The target was cytochrome b562 from Bdellovibrionales, a member of a family of small helical heme proteins; the chain modelled may be one domain of it. The binder was a nanobody of 114 residues, numbered here sequentially along the chain.

Target sequence: MRKFFALTLMTLTMVTTAAFAQDAGPAAGSLKHNMKEAGTLFKAIGATIADTTKNADNAQRAGQMADLFKLALNQTPDHLSEIPEAQRAEALKGYQEMIQKVIDHSLALQQAFLNNDNATAATIYKEMKELKSDGHDQYDP

Starting nanobody: QVQLVETGGGLVQPGGSLRLSCTASGFTVSSNFMTWYRQAPGKQRELVAVILSGNGDTNYTDSVRGRFTISRDNTKNMVYLQMNSLKPEDTAVYYCNVGGSFSWGQGTQVTVSS

Predicted starting complex, target first:
Amino acid sequence: MRKFFALTLMTLTMVTTAAFAQDAGPAAGSLKHNMKEAGTLFKAIGATIADTTKNADNAQRAGQMADLFKLALNQTPDHLSEIPEAQRAEALKGYQEMIQKVIDHSLALQQAFLNNDNATAATIYKEMKELKSDGHDQYDP
Amino acid sequence: QVQLVETGGGLVQPGGSLRLSCTASGFTVSSNFMTWYRQAPGKQRELVAVILSGNGDTNYTDSVRGRFTISRDNTKNMVYLQMNSLKPEDTAVYYCNVGGSFSWGQGTQVTVSS
Repeated sequence: MRKFFALTLMTLTMVTTAAFAQDAGPAAGSLKHNMKEAGTLFKAIGATIADTTKNADNAQRAGQMADLFKLALNQTPDHLSEIPEAQRAEALKGYQEMIQKVIDHSLALQQAFLNNDNATAATIYKEMKELKSDGHDQYDP
Repeated sequence: QVQLVETGGGLVQPGGSLRLSCTASGFTVSSNFMTWYRQAPGKQRELVAVILSGNGDTNYTDSVRGRFTISRDNTKNMVYLQMNSLKPEDTAVYYCNVGGSFSWGQGTQVTVSS
């Protein structure tokens, strides 16, 4: 129940399971693929975040993360029905708000790289790490 | 040199259909995230549709889900956007791009007259 709620945020950063796919029962591979790619992009940005010669590459990586998170926003976990009915709308809303924050941060990160503002990029990157950690703690106890 | 050329825009009545085409050169569309974005007058550019590299999974912004379909033809190195049940709010310049790109071509104008 709460595991799926948190796993949607966790699979954005850590887990590549097929359990969250909404498209058809076996579409779980597409969610797993997206989350693996998002994690790879995030790590690549972190590894070169202070290197201004990588800013164009990192701007593209940040934009690709935003595209992947927009895909996650449009997916509703199959196991939402395991949450008590009175809490389902609030749980879905919380998930969607968290994903939207990560999208907004990814786009802001892209803009920081385009402006060659690596100090702002580092701040946004740190905030994104905290967002992923907070979502994990809240939704995967 | 990477280039993307959008075609297929035009004037259409509400409820009508259009198919946009994107011809890519300098890279392989099947190996990349491909996107359609649009920019309405006075608004920021917004994501419309994506098709992922590899397995070709697709997704859409909520306002076009069920009406628009992104696809690709790997043999011709092209990406398409089939737009059905068009509404006046779909009026925009439509852009094809590699996912995460920050440079844009000229796009193709779609106008849905009310």

The starting nanobody sat mainly against helical residues of the target. From CDR1, its F33 packed against the target's Q64 and L68. Two framework residues helped: Y37 hydrogen-bonded to D67, and L47 lay against K70. In CDR2, V50, L52 and N59 all gathered on one target leucine, L71. CDR3 contributed backbone hydrogen bonds, from G99 to Q64 and from G100 to D67 and Q110, while F102 packed against A59 and L114. The site therefore mixed greasy patches with polar and charged side chains.

Every structure and every effect on binding described here was computed by a prediction model; these are reasonable guesses, not measurements.

In what follows, "the template" is the best design so far, to which each mutant was compared.

## Mutant 1: G100A

The replacement G100A, in CDR3, was predicted to impair binding, so the starting design remained the template. G100 had used its backbone to hydrogen-bond to the target's D67 and Q110. The model could not place A100 reliably, so the fate of those bonds is unknown. Even a methyl group may have been too much where the backbone runs so close to the target.

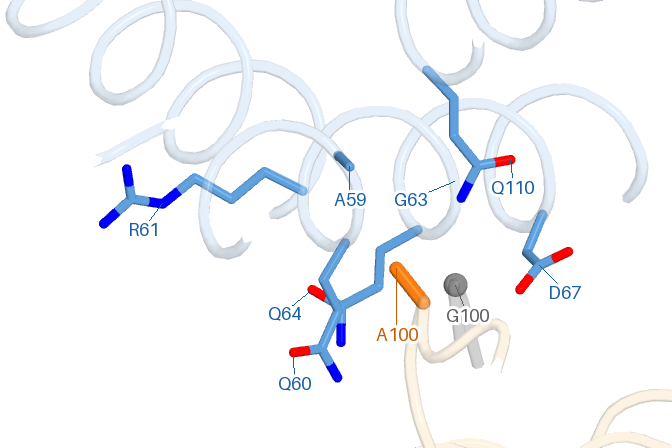
G100A laid onto the template's pose, near target residues Q64, D67 and Q110; the old side chain is gray, the new one orange and the target's residues blue. In every panel, a dashed line is a polar contact in that particular model; the text goes by what most predictions agree on, which may be fewer bonds.

## Mutant 2: F33S and T58N

F33S in CDR1 was combined with T58N in CDR2, and the pair was predicted to impair binding. The template was kept. F33 had packed against Q64 and L68 of the target, whereas T58 had made no lasting contact. Neither new side chain was placed with confidence. Serine is small and polar, so lost hydrophobic contact at 33 is a plausible cause, though the pair cannot be separated.

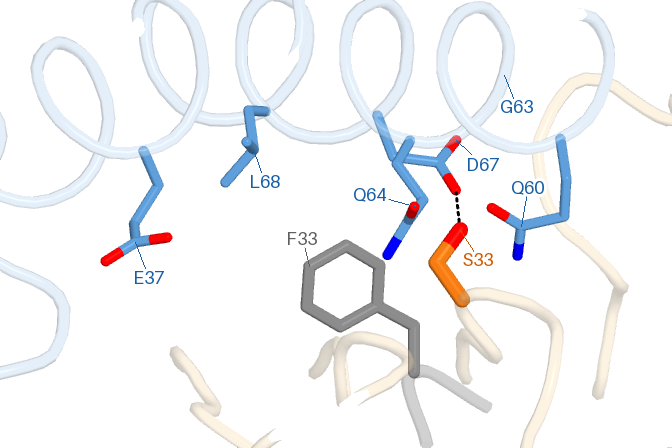
F33S, with target residues Q64, D67 and L68 among those drawn.

## Mutant 3: N55Y and G100T

This mutant carried N55Y in CDR2 and G100T in CDR3. Binding was again predicted to be impaired, and the template did not change. N55 had no steady partner on the target, while the backbone of G100 was bonded to D67 and Q110. Both replacements lacked a trustworthy position. Threonine's added bulk at 100 may have been unwelcome, but the tyrosine could also have contributed.

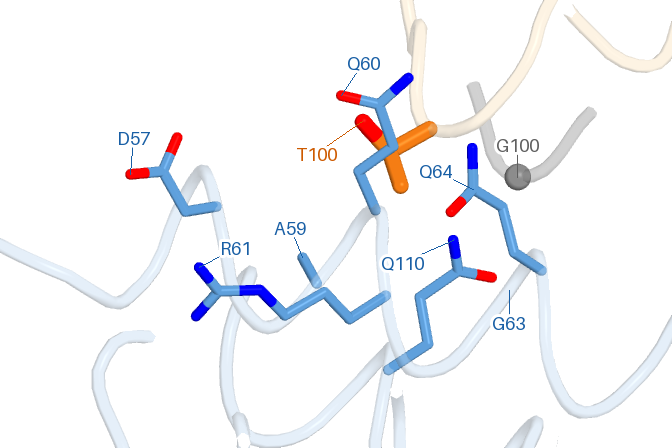
G100T laid onto the template's pose, near target residues Q64 and Q110.

## Mutant 4: V50Y

V50Y, in CDR2, was predicted to impair binding, leaving the template as it was. The valine had packed against L71 of the target, a compact contact between two hydrophobic side chains. No dependable placement emerged for Y50. A tyrosine is much larger and carries a polar hydroxyl, and it was perhaps too big for the space valine had filled.

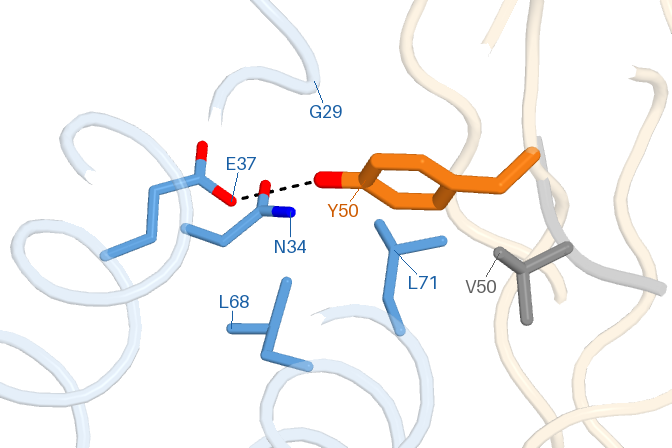
V50Y, with target residues E37, L68 and L71 among those drawn.

## Mutant 5: T58Y and V98Q

With T58Y in CDR2 and V98Q in CDR3, predicted binding was essentially unchanged, and neither replacement was carried forward. Position 58 had no steady contact with the target before or after. Position 98 touched the target's Q60 only lightly, as valine and as glutamine alike. Both residues probably lie at the margin of the interface, where a change of side chain matters little.

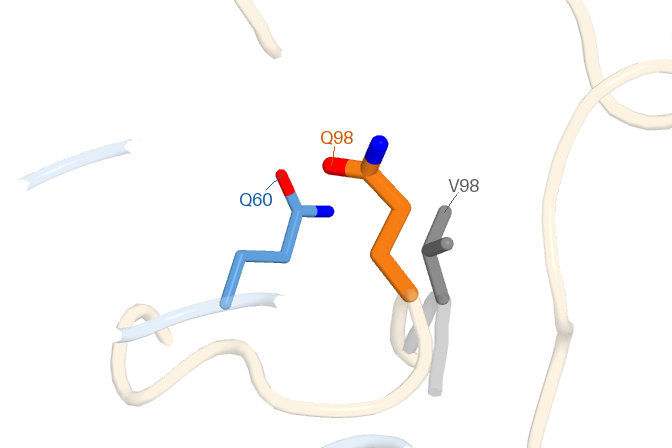
V98Q beside target residue Q60.

## Mutant 6: D57Q

The CDR2 replacement D57Q was predicted to impair binding, and the template stood. D57 had made only slight contact with S30 of the target, and Q57 could not be positioned with confidence. So small a contact does not readily explain the loss. Glutamine is similar in polarity but lacks the negative charge, which may be what mattered.

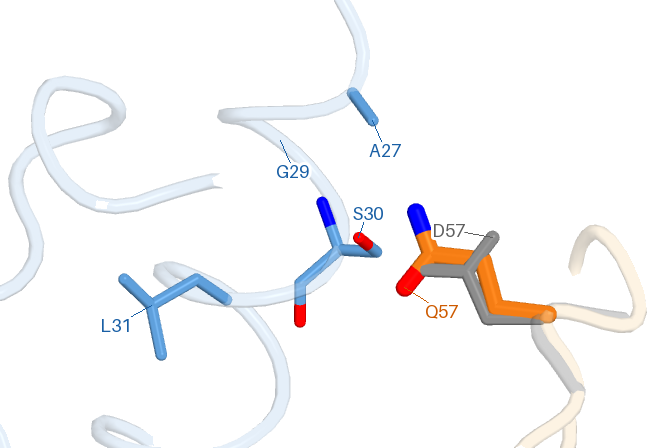
D57Q laid onto the template's pose, near target residues A27 and S30.

## Mutant 7: T35H

T35H, at the end of CDR1, was predicted to impair binding; the template was retained. T35 had only brushed against the target's D67. The model offered no firm position for H35. Histidine is considerably larger than threonine, and a lack of room is the simplest guess, since a possible attraction to the acidic D67 evidently brought no predicted benefit.

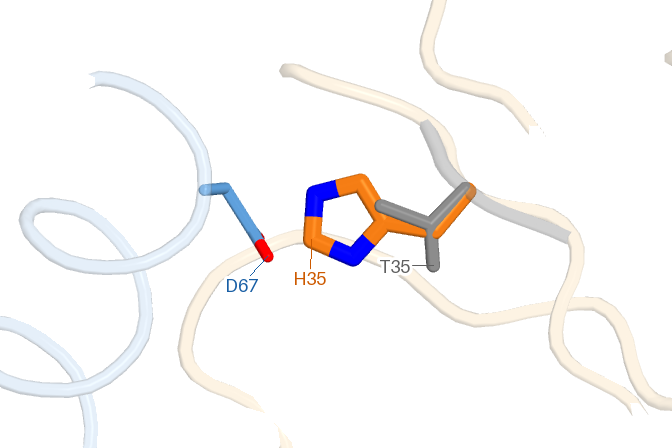
T35H laid onto the template's pose, near target residue D67.

## Mutant 8: N32T

N32T, in CDR1, was predicted to improve binding, and this mutant became the new template. N32 had made no steady contact, whereas T32 lightly touched the target's Q64. Elsewhere, the binder's N59 gained a hydrogen bond to Q75. Threonine offers both a methyl and a hydroxyl group, which may suit the edge of a glutamine, but the direct contact was slight and the contacts explain the gain only in part.

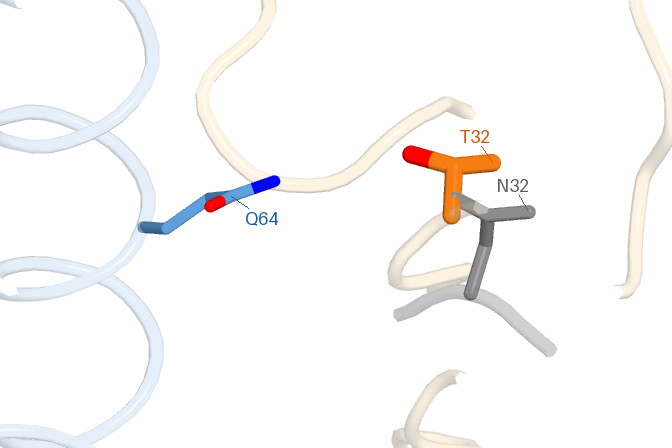
N32T beside target residue Q64.

## Mutant 9: F33T and F102W

F33T in CDR1 and F102W in CDR3 were introduced together, and the mutant was predicted to impair binding strongly. The template, with T32, was kept. In it, F33 packed against the target's Q64, D67 and L68, and F102 against L114. Neither replacement could be placed reliably. Threonine would supply less hydrophobic surface at 33, but the larger tryptophan may share the blame.

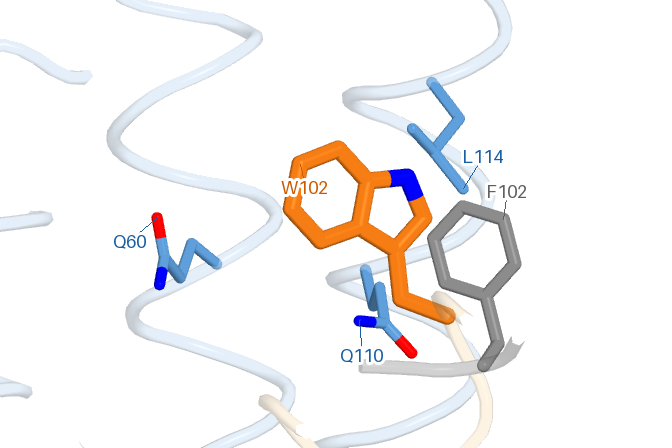
F102W, with target residues Q60, Q110 and L114.

## Mutant 10: G100L

G100L was predicted to impair binding strongly, and the template remained in place. As before, the glycine's backbone had hydrogen-bonded to D67 and Q110 of the target, and the leucine had no reliable position. Here the replacement stood alone, and its bulk is the likely problem: a large side chain may be hard to fit where the backbone itself meets the target.

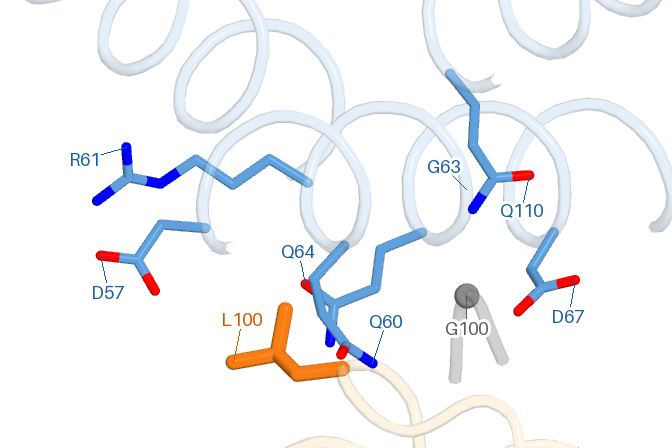
G100L laid onto the template's pose, near target residues Q64, D67 and Q110.

## Mutant 11: L52Y

For L52Y, in CDR2, predicted binding was about the same, so the template kept its leucine. L52 had only skimmed the target's L68; Y52 packed against H33, E37 and L68. Nearby, the binder's T61 gained a contact with N74 while D62 lost one. Tyrosine's larger surface made more contacts, yet these seem to have brought no net advantage.

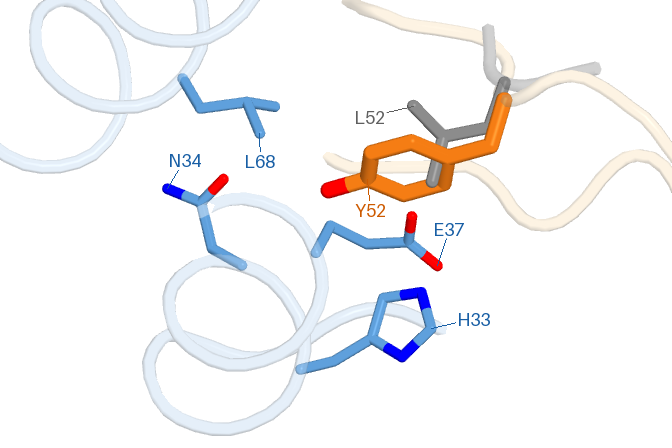
L52Y, with target residues H33, E37 and L68 among those drawn.

## Mutant 12: F33M and F102M

F33M in CDR1 and F102M in CDR3 were made together. The mutant was predicted to improve binding and became the template, carrying both methionines. M33 kept the packing of F33 on the target's Q64, D67 and L68. M102 touched Q110 and L114 only lightly, where F102 had packed on L114. T32 also gained a hydrogen bond to Q64. Methionine is flexible as well as hydrophobic, which may have eased the fit, but the gain cannot be assigned to either replacement.

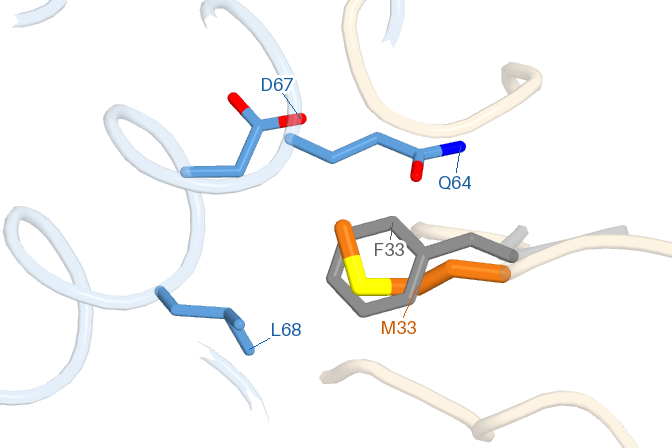
F33M beside target residues Q64, D67 and L68.

## Mutant 13: M33L

M33L was predicted to impair binding, and the template held on to methionine. L33 still packed against the target's Q64 and L68 but no longer against D67. Both side chains are hydrophobic, so greasiness alone does not settle the matter; leucine's shorter reach may account for the lost contact.

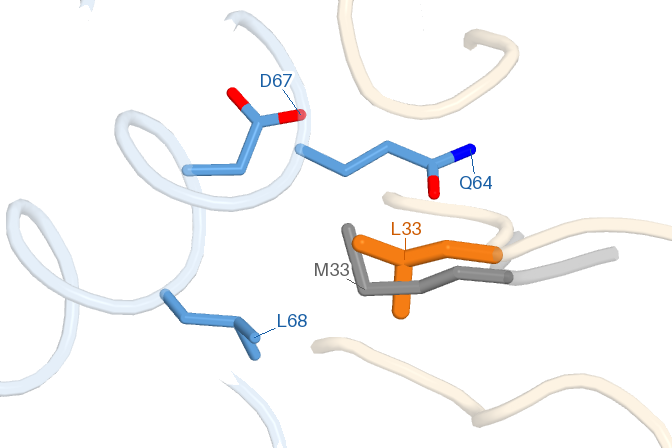
M33L beside target residues Q64, D67 and L68.

## Mutant 14: M33D

At the same position, M33D was predicted to impair binding strongly, so the template was unchanged. Methionine had packed on Q64, D67 and L68 of the target, while D33 had no confident placement. The likely reason is charge: aspartate would bring a negative group towards the target's own acidic D67.

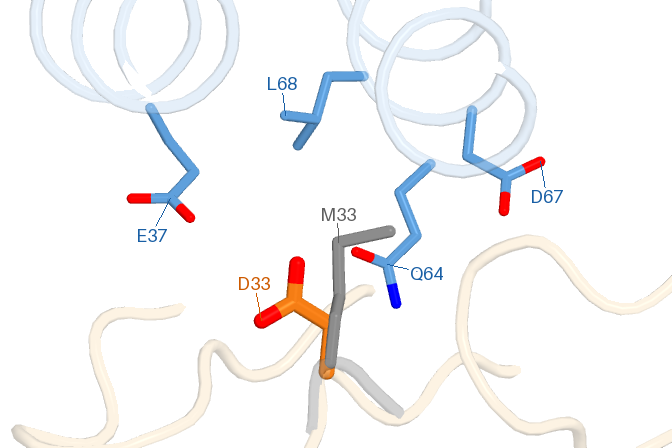
M33D laid onto the template's pose, near target residues Q64, D67 and L68.

## Mutant 15: M33L and M102R

M33L was now paired with M102R in CDR3, and binding was predicted to be impaired. The template stayed put. L33 again lost contact with D67 while keeping Q64 and L68. R102 packed against the target's Q110 and L114 and added a hydrogen bond to Q111. Since M33L alone had also been unfavorable, the new arginine contacts apparently did not make up for it.

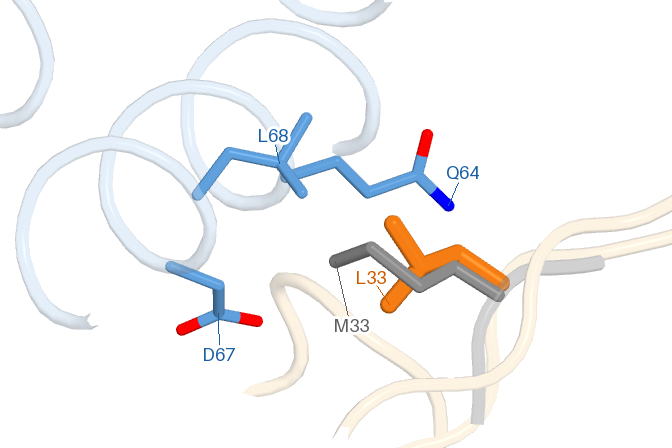
M33L beside target residues Q64, D67 and L68.

## Mutant 16: M33F and D57H

M33F in CDR1, together with D57H in CDR2, was predicted to impair binding strongly; the template survived. F33 packed on the same target residues as M33 had, namely Q64, D67 and L68, and H57 still lay against H33, as D57 had. What disappeared were two hydrogen bonds to Q64, from T32 and from the backbone of G99. Those losses fit the result, but the contacts do not show which replacement caused them.

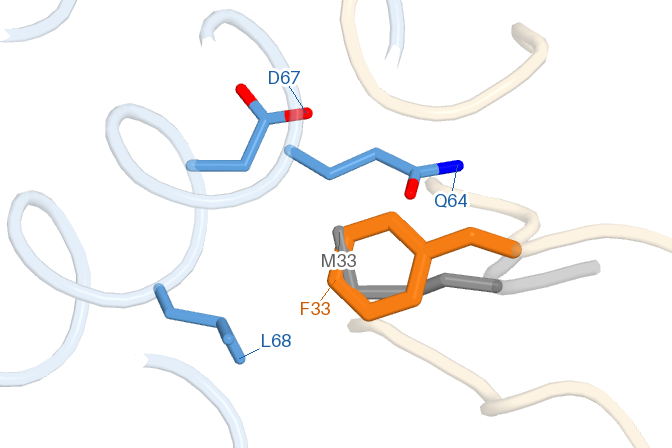
M33F beside target residues Q64, D67 and L68.

## Mutant 17: D57Q and G99T

D57Q in CDR2 and G99T in CDR3 gave a mutant predicted to impair binding strongly, and the template was left alone. D57 had packed against the target's H33, and the backbone of G99 had hydrogen-bonded to Q64. Neither new side chain was placed reliably. D57Q had been unfavorable by itself in an earlier template, and threonine's bulk at 99 may have added to the harm.

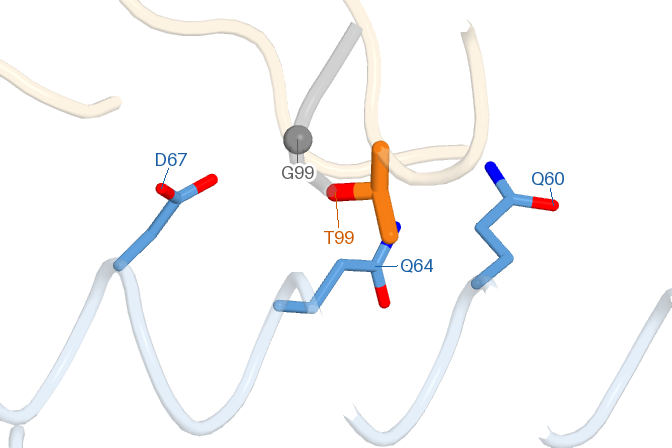
G99T laid onto the template's pose, near target residues Q60, Q64 and D67.

## Mutant 18: L52M

L52M, in CDR2, was predicted to improve binding, and it was carried forward. M52 packed against the target's E37, just as L52 had. Around it, the binder's R65 gained packing on A27 and a hydrogen bond to S30, while N59 lost its contact with G29 and G99 its backbone bond to Q64. D57 also came close to E37, a pairing of like charges that should not help. Methionine's flexibility may have allowed the resettling, but these mixed changes do not fully explain the gain.

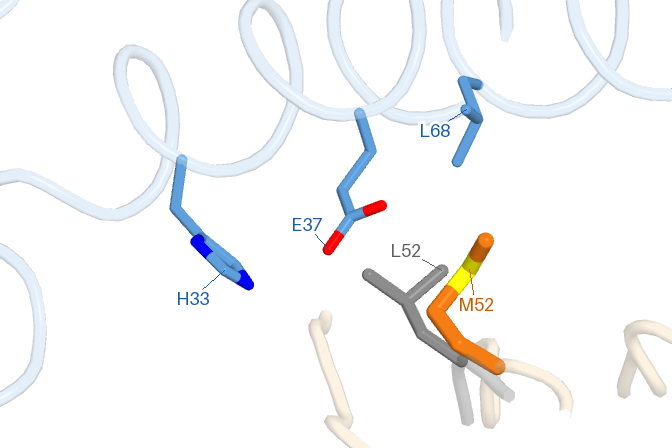
L52M beside target residues H33, E37 and L68.

## The final design

The best design overall was this last mutant, carrying N32T, F33M, L52M and F102M. It was predicted to improve binding greatly over the starting nanobody.

Final nanobody: QVQLVETGGGLVQPGGSLRLSCTASGFTVSSTMMTWYRQAPGKQRELVAVIMSGNGDTNYTDSVRGRFTISRDNTKNMVYLQMNSLKPEDTAVYYCNVGGSMSWGQGTQVTVSS

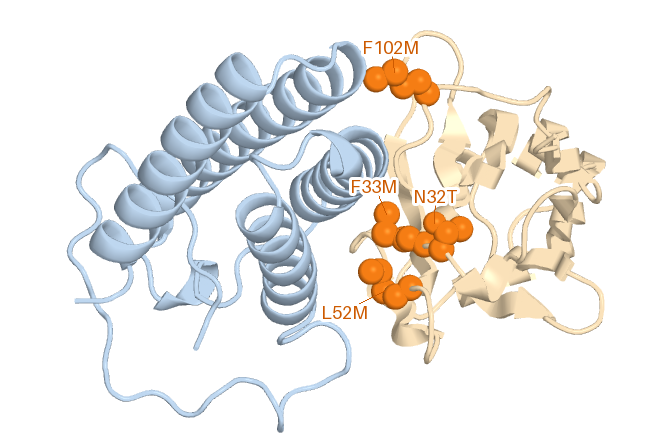
The whole final complex, with the target in pale blue, the binder in pale orange and the side chains that differ from the start as orange spheres.

## What this target wants from a binder

The predictions favor a flexible hydrophobic side chain at binder position 33, against the target's Q64, D67 and L68. Methionine did better there than leucine or aspartate; its advantage over phenylalanine is less certain, because other replacements always came along. Beside it, threonine at 32 was favored over asparagine and hydrogen-bonded to Q64 in the final model.

In CDR2, the predictions favor methionine at 52, near E37, and compact valine at 50, on L71. Tyrosine was neutral at 52 but unfavorable at 50. Aspartate is best kept at 57, although its closeness to E37 leaves the reason unclear.

In CDR3, glycine at 100 looks important: alanine and leucine were each unfavorable alone, and its backbone bonds to D67 and Q110 persisted to the end. Glycine at 99 and methionine at 102 are less certain, having been tested only in combination.

The things to avoid, then, are side-chain bulk at 100, negative charge at 33, and large aromatic rings at 35 and 50. Framework residues Y37, L47, D62 and R65 also touch the target in the final model, but they were never varied, so their importance remains untested.